Swapping residues in a nanobody against PanZ

The target is a PanZ acetyltransferase (GNAT) domain-containing protein from Gammaproteobacteria.

Target sequence: MPVVAEIVSEPSAQDLIDLKKTYENQDDWLQKAVAGDDMVVAGRFNDRLVCAFVLRNEADHWVLEKLQVREITRRRGVARQTLNSALKTLGFERPISADLSNHPELTDLFTELGFEATNEKTYQWQP

Starting nanobody, numbered sequentially along the chain: DVQLQASGGGSVQAGGSLRLSCVASQNIRPFFAMGWYRQVPGSQRERVALINGEITDYAGSVEGRFTISRDNAKNSIYLQMNNLKPEDSAVYYCRALSTNTYWGQGTQVTVSS

Folding the sequences together gives this model.
């Protein structure tokens, strides 16, 4: 059963617990993000949230930040499945950019998902 | 296509109240955030209120006087505006956010002294 991405909107009590565990209770930024124009996307597996990331709203594109996989899941490919599901099913019509300068280990994953380098540090997915 | 229809504007004396409504043409559950903006001629739109799940946020100039609410069953959001002041006069717009941004057409609010 695959990980399916969803936009976090009216999360259940269990969803909130899962998100807090995903970010290891370092989630005070989450309230600030949802009080703005930023979008939280989460991956659901067996009715539990196992991965999340934030899309910061920059009017003409999204900036992907804070990609995190829930530690206890330890599933290979959870981040890939979450991102792939999001890109294929959520209907994005604007580009998504990511700064991978501090995460060079993720460049192969993002390239496989269809991101292309726009400069030495930034990758972008086009809808 | 998402269509947002704002209504409930009108003329009121200072100190009065109005309630704005915004009805979407489809289910609003996919919108992670919805809100109200206002604009006077010659100025940029300003955010007045935002609702995202259980989180609400207000411009300082309206906090304590305005209340945003969301009713998913009616595909609607509302703005209860109390203790209205002349500076609240503007065209009010609703906005919905998902992977895209959607705007309603405005509804005029006029507050006279």
């Amino acid at each position: 059963m695959p990980v399916v991405a969803e936009i976090v909107s009216e999360p259940s009590a269990q969803d909130l617990i899962d998100l807090k565990k995903t970010y290891e209770n370092q989630d005070d930024w989450l309230q600030k993000a949802v009080a703005g124009d930023d979008m939280v996307v989460a991956g659901r597996f067996n009715d539990r949230l196992v991965c999340a990331f934030v899309l910061r709203n920059e009017a003409d594109h999204w900036v992907l930040e804070k990609l995190q996989v829930r530690e206890i899941t330890r599933r290979r490919g959870v981040a890939r499945q979450t991102l792939n599901s999001a890109l294929k099913t959520l209907g994005f019509e604007r580009p998504i950019s990511a700064d991978l300068s501090n995460h060079p280990e993720l460049t192969d994953l993002f390239t496989e998902l269809g991101f292309e380098a726009t400069n030495e540090k930034t990758y972008q997915w086009q809808p | 296509d998402v269509q947002l229809q704002a209504s409930g504007g009108g003329s009121v004396q200072a100190g009065g109240s109005l309630r704005l409504s915004c009805v979407a043409s489809q289910n609003i559950r996919p919108f992670f955030a919805m809100g109200w903006y206002r604009q006077v001629p010659g100025s940029q739109r300003e955010r007045v209120a935002l609702i995202n799940g259980e989180i609400t946020d207000y411009a300082g100039s309206v906090e304590g006087r305005f209340t945003i609410s969301r009713d998913n069953a009616k595909n609607s959001i509302y703005l209860q505006m109390n203790n209205l002041k002349p500076e609240d006069s503007a065209v009010y717009y609703c906005r919905a956010l998902s992977t895209n941004t959607y705007w309603g057409q405005g509804t005029q609010v006029t507050v006279s002294s």

Every structure and binding effect here is a computational prediction, not a measurement.

The first mutant is R95W+N100Y, in the binder's CDR3. R95 forms a salt bridge with target D37, while N100 hydrogen-bonds to target E93 and rests against it. Binding is predicted to deteriorate sharply versus the starting design. No reliable pose emerges. Losing the charge pair could be responsible, as could fitting bulky rings against acidic loops, but the swaps can't be judged separately.

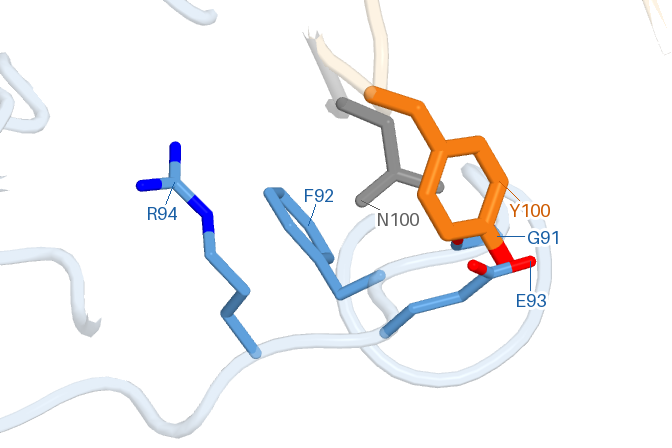
N100Y laid onto the earlier pose near target G91, F92, E93 and R94, with the old side chain gray, the new one orange and target residues blue. Throughout, dashed lines are the polar contacts of just the one model drawn; the text counts only contacts that most of the models share.

Next is F32D+T99L. In CDR1, F32 lies against target I7, D38 and M39. In CDR3, T99 sits on target L90, G91 and F92 and hydrogen-bonds to W62 and the G91 backbone. Here the predicted call is that binding is far down. The model can't settle on a complex. Aspartate seems a poor substitute for a ring on a greasy patch beside an acid, and leucine lacks threonine's hydroxyl.

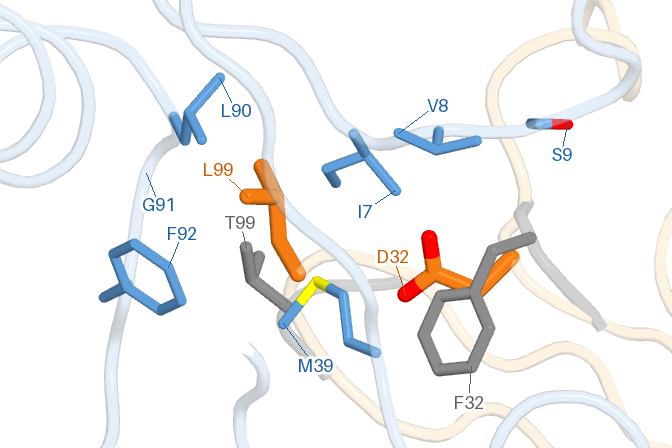
T99L and F32D laid onto the earlier pose, with target I7, M39, L90 and F92.

L97T+S98G changes CDR3 where L97 leans on target D37 and S98 grazes target M39 and W62. If these swaps were made, binding would probably be compromised. The placement becomes uncertain. Threonine offers less packing surface and glycine loosens a loop, either of which might matter.

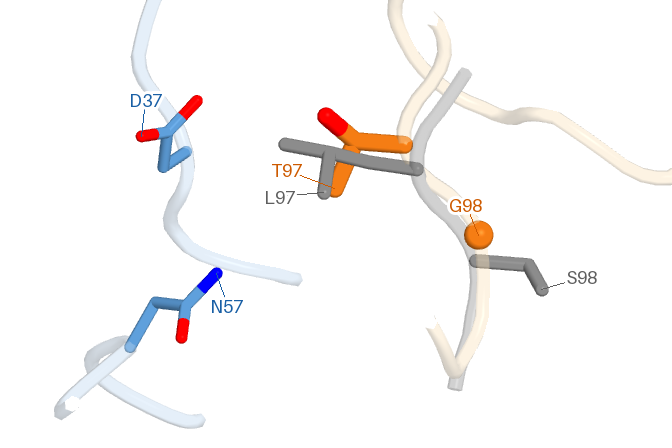
L97T and S98G near target D37 and N57.

I55L+L97K+S98T revisits those positions, next to target D37, M39 and W62, and adds CDR2's I55, which rests on Q31 and V34 of a target helix. Predicted binding deteriorates badly versus the working design, still the original. There is no trustworthy pose to inspect. Lysine near an aspartate sounds attractive, but any benefit evidently fails to carry this combination.

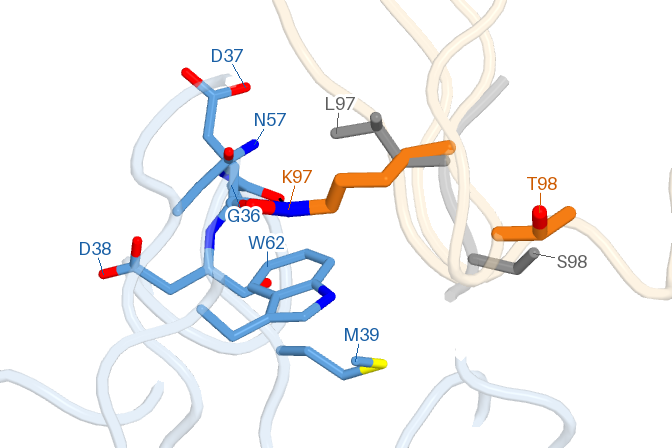
L97K and S98T with target D37, D38, M39, N57 and W62.

N52H is a single swap in CDR2, where the asparagine touches only target V34. The computed call is that binding is way up. H52 keeps V34 and also reaches target S9 and L30. Meanwhile, binder F32 gains target V8 and V34, and binder R29 gains target E10. The larger, flat ring probably fills the space between the target's helix and its V8 to E10 loop better. This becomes the working design.

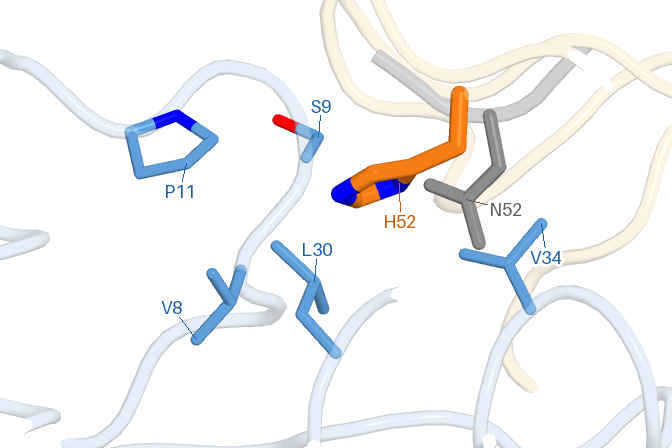
N52H among target V8, S9, P11, L30 and V34.

E54G+N100V pairs CDR2's E54, which has no lasting target contact, with N100, the hydrogen-bond partner of target E93. With these swaps, binding would probably be improved. V100 still packs against E93 without that bond, and G54 makes no steady contact. Binder H52 now hydrogen-bonds to the target backbone at V8 and S9, although the binder's L97 loses target D37 and its T99 loses the bond to target W62. Removing an acid near an acidic target, or freeing the CDR2 backbone, may help, but neither swap is isolated. Both carry forward.

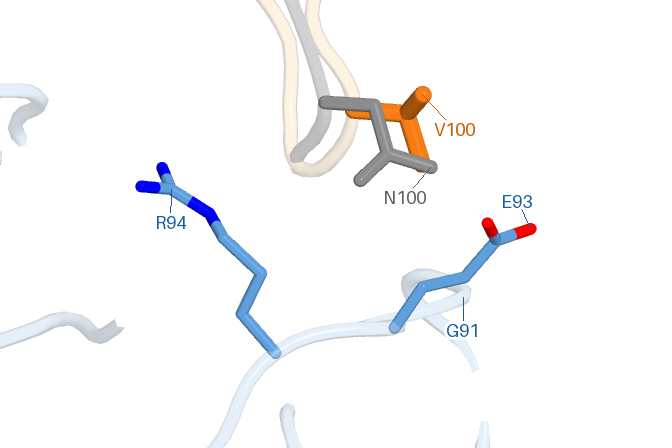
N100V beside target G91, E93 and R94.

G53L adds a side chain in CDR2, where the glycine only brushes target S9. Binding is predicted to hold steady versus the working design. L53 packs on target V8 and V40, and binder H52 bonds to the backbone of target A33 and V34. However, binder F32 lets go of target V8, V34 and V40 while picking up S9. It looks like one residue taking over another's job, and the swap isn't kept.

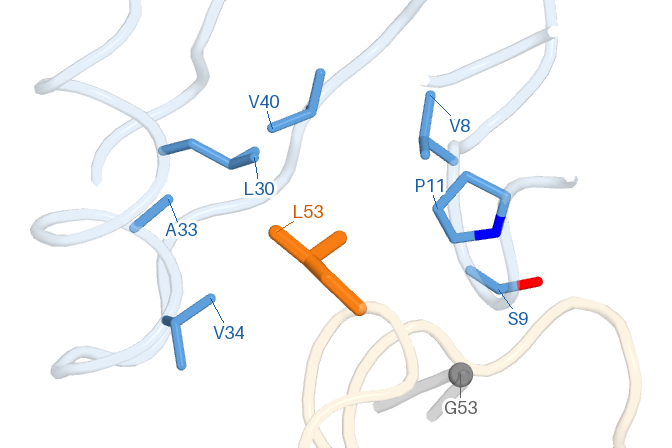
G53L near target V8, V34 and V40, with the old binder laid onto the new pose.

Then comes I55L+S98P+T99S. I55 covers target L30, Q31 and V34, and S98 skims target I7, M39 and W62. T99 packs on target L90 and F92 and bonds to the L90 and G91 backbone. The predicted call has binding down heavily. No dependable complex is found. Serine keeps the hydroxyl but drops a packing methyl, proline constrains the loop and leucine branches differently from isoleucine, so there are several suspects.

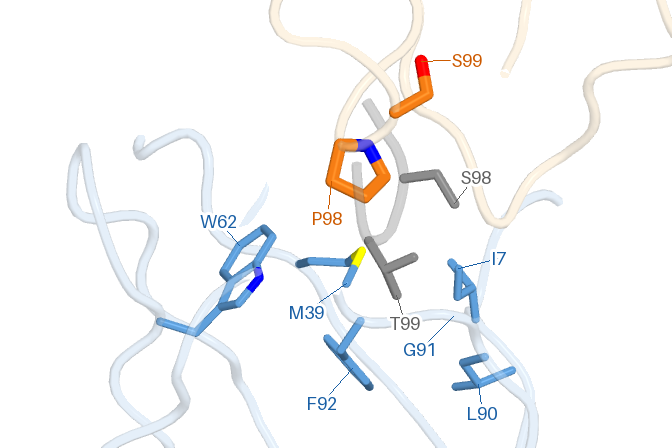
T99S and S98P laid onto the earlier pose, with target M39, W62, L90 and F92.

P30R+F32Y sits in CDR1. P30 lightly touches target I7 and S9, while F32 now nestles among target I7, V8, V34, D38, M39 and V40. If this pair were introduced, binding would probably be severely compromised. R30 finds no steady partner. Y32 retains I7, D38 and M39 and bonds to the target D37 backbone, but the pose shifts. Binder R47 loses its salt bridge to D37, and H52 its bonds to V8 and S9. The new hydroxyl may favor a position that costs contacts elsewhere.

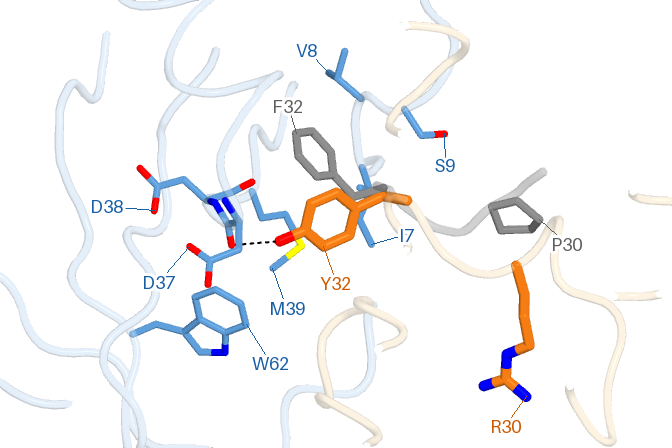
F32Y and P30R with target I7, S9, D37, D38 and M39.

G53L+T101S combines the glycine beside target S9 with a CDR3 threonine that has no regular contact. Modelled binding holds level with the working design. L53 reaches target V8, L30, V34 and V40, while binder F32 again gives up V8, V34 and V40. S101 just grazes target N57. The same trade seems to occur, with position 101 adding little.

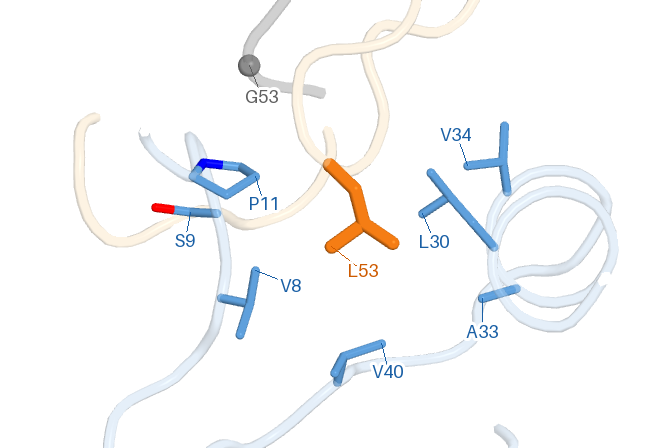
G53L near target V8, L30, V34 and V40, with the old binder laid onto the new pose.

F32N+I55T+T99Y alters a contact in each CDR: F32 on the target patch around I7 and M39, I55 on the target helix, and T99 on target L90 to F92. The computed call is a steep drop in binding. The binder has no convincing placement. Plausibly, the smaller polar residues give up hydrophobic packing, while tyrosine crowds a spot that fits threonine.

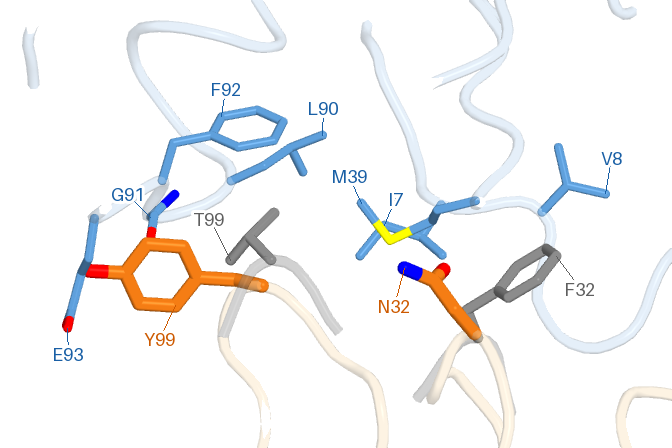
T99Y and F32N laid onto the earlier pose, with target I7, M39, L90 and F92.

In P30R+H52N+L97R, P30 starts out barely reaching target I7 and S9, and L97 barely reaching target D37, N57 and W62. H52 packs on target S9, L30 and V34 and bonds to the V8 and S9 backbone. These swaps would probably leave binding badly compromised. R30 has no steady contact, and N52 keeps only V34, adding a bond to the target D38 backbone. R97 gains a salt bridge to D37 and a bond to N57, but sits near the target's positive R94. Undoing N52H is a likely cost, and the new salt bridge doesn't rescue the mutant.

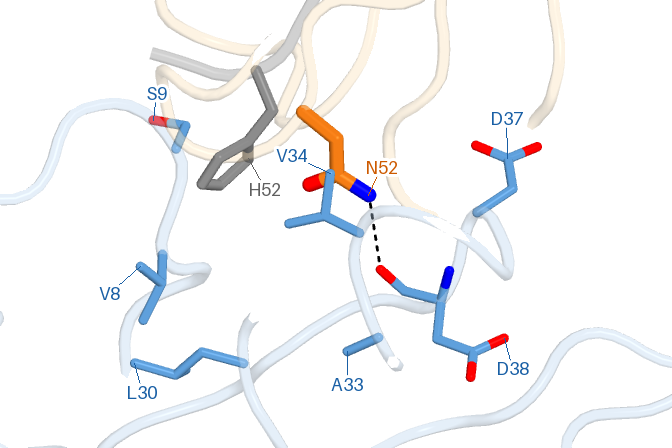
H52N with target V8, S9, L30, V34 and D38.

F32Y+T101S changes the ring on the target's I7 and M39 patch, plus the threonine with no steady contact. Binding is predicted to deteriorate greatly versus the working design. Y32 bonds to the target D37 backbone and touches S9, but leaves V8, V34 and V40. Binder H52 loses target S9 and L30, and S101 finds no partner. Since T101S made little difference alongside G53L, tyrosine is the likelier culprit.

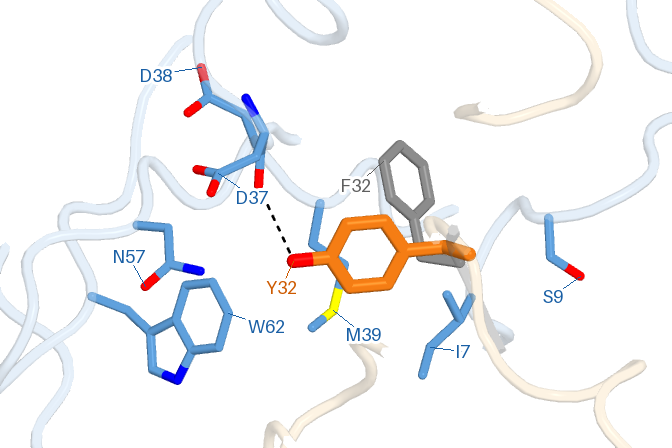
F32Y with target I7, S9, D37, D38 and M39.

P30V+S98M+T99E replaces P30 and S98, both in light contact around target I7, and T99, which grips target L90 to F92. The predicted call is that binding is down a long way. No pose is convincing. Glutamate would bring a negative charge to backbone carbonyls and hydrophobic side chains near target E93, which seems unfavorable, though the other swaps may contribute.

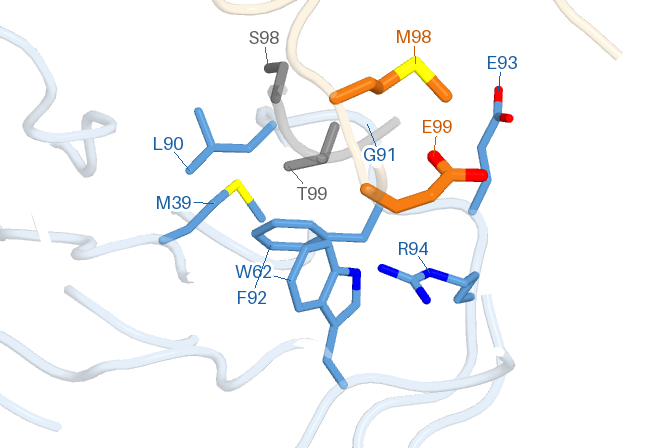
T99E and S98M with target M39, W62, L90, F92 and E93.

F32R+I55Q changes two hydrophobic contacts, F32 around target I7, M39 and V40, and I55 on target L30, Q31 and V34. If they were made, binding would probably suffer greatly. The model gives no firm placement. Long polar side chains are presumably poor covers for these surfaces, even with target acids near the arginine.

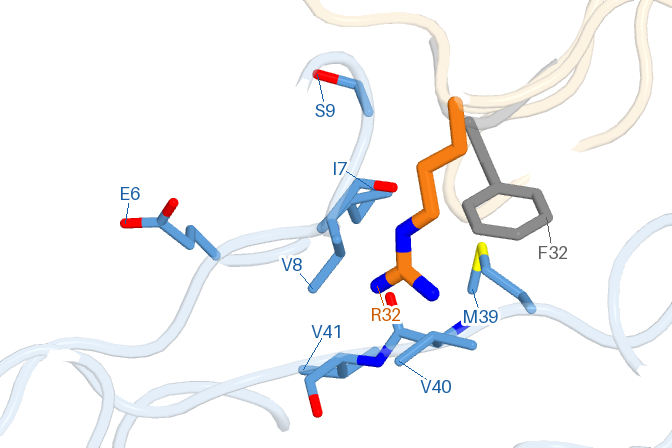
F32R laid onto the earlier pose, with target E6, I7, V8, M39 and V40.

P30T+T99Y swaps the proline skimming target I7 and S9 and the threonine bonded to the target's L90 and G91 backbone. Computed binding deteriorates sharply versus the working design. The pose is again unresolved. Tyrosine may be too large for threonine's niche, but losing proline's rigidity could also unsettle CDR1.

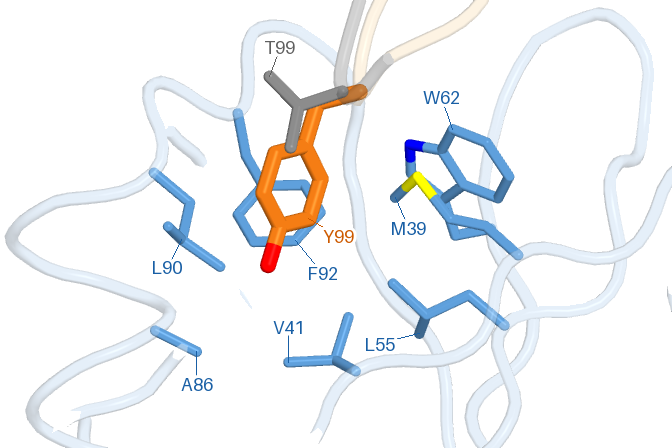
T99Y laid onto the earlier pose, with target M39, W62, L90 and F92.

F32Y alone adds just a hydroxyl to the ring touching target I7, V8, V34, D38, M39 and V40. Here the predicted call is that binding is down. Y32 bonds to the target D37 backbone but abandons V8, V34 and V40. Binder H52 trades its bonds to target V8 and S9 for others to A33 and D38, and binder L97 regains D37. The added polar contacts apparently don't repay the lost hydrophobic cover.

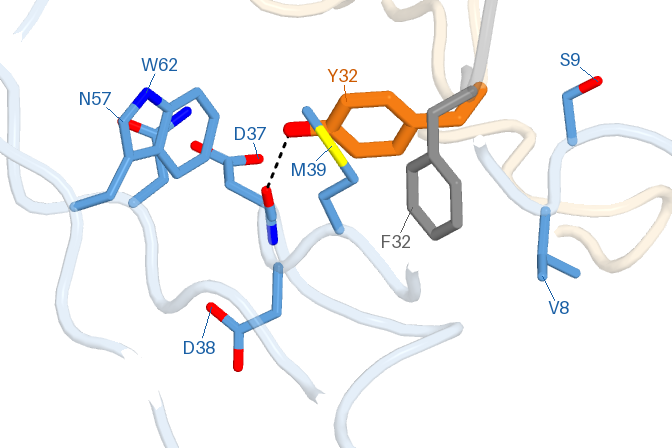
F32Y with target V8, S9, D37, D38 and M39.

F32W+S98W enlarges both F32, in that same patch, and S98, which skirts target I7, M39 and W62. With these swaps, binding would probably be seriously compromised. No credible complex results. Both positions face I7 and M39, so there may not be room for two indole rings.

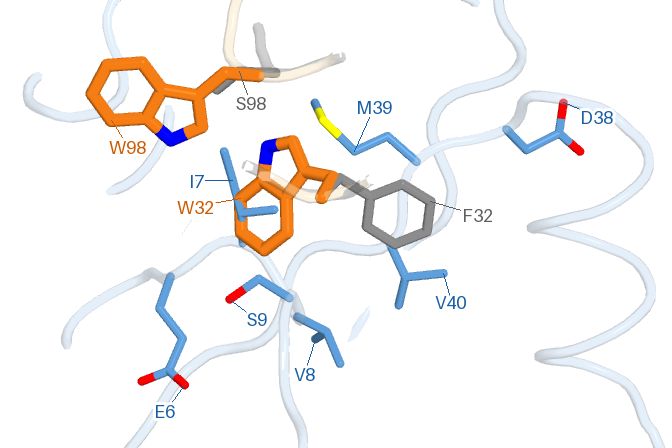
F32W and S98W laid onto the earlier pose, with target I7, V8, D38, M39 and V40.

F32Y+G53L+D57S changes F32 on the target patch that includes V8 and V40, G53 beside target S9, and CDR2's D57, which rests on target A35. Binding is predicted to improve over the working design. Y32 bonds to the target D37 backbone, L53 packs on V8 and V40, and S57 has no steady contact. Binder H52 moves from target V8 and S9 to the G36 to D38 loop. Alone, F32Y was predicted to hurt and G53L to be neutral, so leucine may be covering what tyrosine vacates. D57S also removes an acid facing an acidic target and is never tested alone, so the credit can't be assigned. All three are kept.

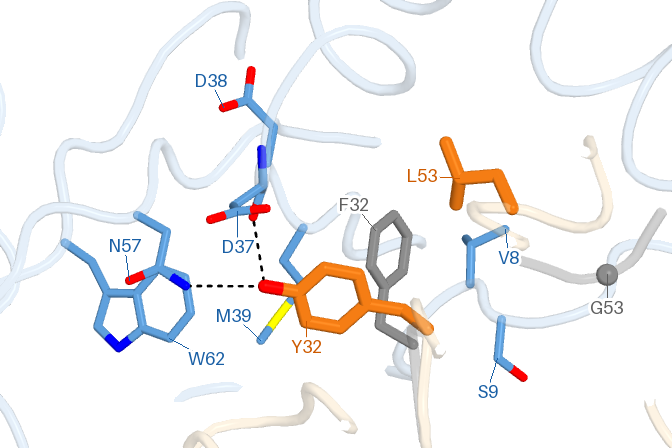
F32Y and G53L with target V8, S9, D37, D38 and M39.

That mutant is the best overall, carrying F32Y+N52H+G53L+E54G+D57S+N100V. Its modelled interface is confident, and its predicted binding is far better than the starting design's.

Final sequence: DVQLQASGGGSVQAGGSLRLSCVASQNIRPFYAMGWYRQVPGSQRERVALIHLGITSYAGSVEGRFTISRDNAKNSIYLQMNNLKPEDSAVYYCRALSTVTYWGQGTQVTVSS

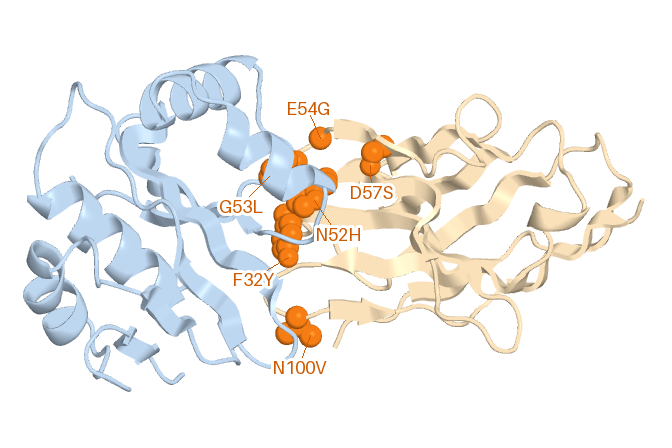
The final complex, with the target pale blue, the binder pale orange and side chains that differ from the start as orange spheres.

For this target, the predictions favor a binder that covers the hydrophobic surface at I7, V8, L30, V34, M39 and V40 while hydrogen-bonding to nearby loop backbones. On the binder, histidine at 52 has the clearest support. Position 32 suits phenylalanine, or tyrosine when accompanied by L53 and S57. I55 covers the target helix, and G54 ends up bonding backbone to backbone with target S9. In CDR3, the favored set is a small, branched T99 against target G91 and F92, L97 against D37 and V100 against E93. Binder R95 pairs with target D37, and framework R70 and N72 hold target E10, though their individual worth is untested.

The predictions argue against charged, small polar or oversized residues at binder position 32, and against disturbing P30, I55, L97, S98 or T99. That evidence comes from combined swaps, so it is a caution about each position rather than proof. They also discourage chasing an extra hydrogen bond or salt bridge when it leaves hydrophobic surface uncovered.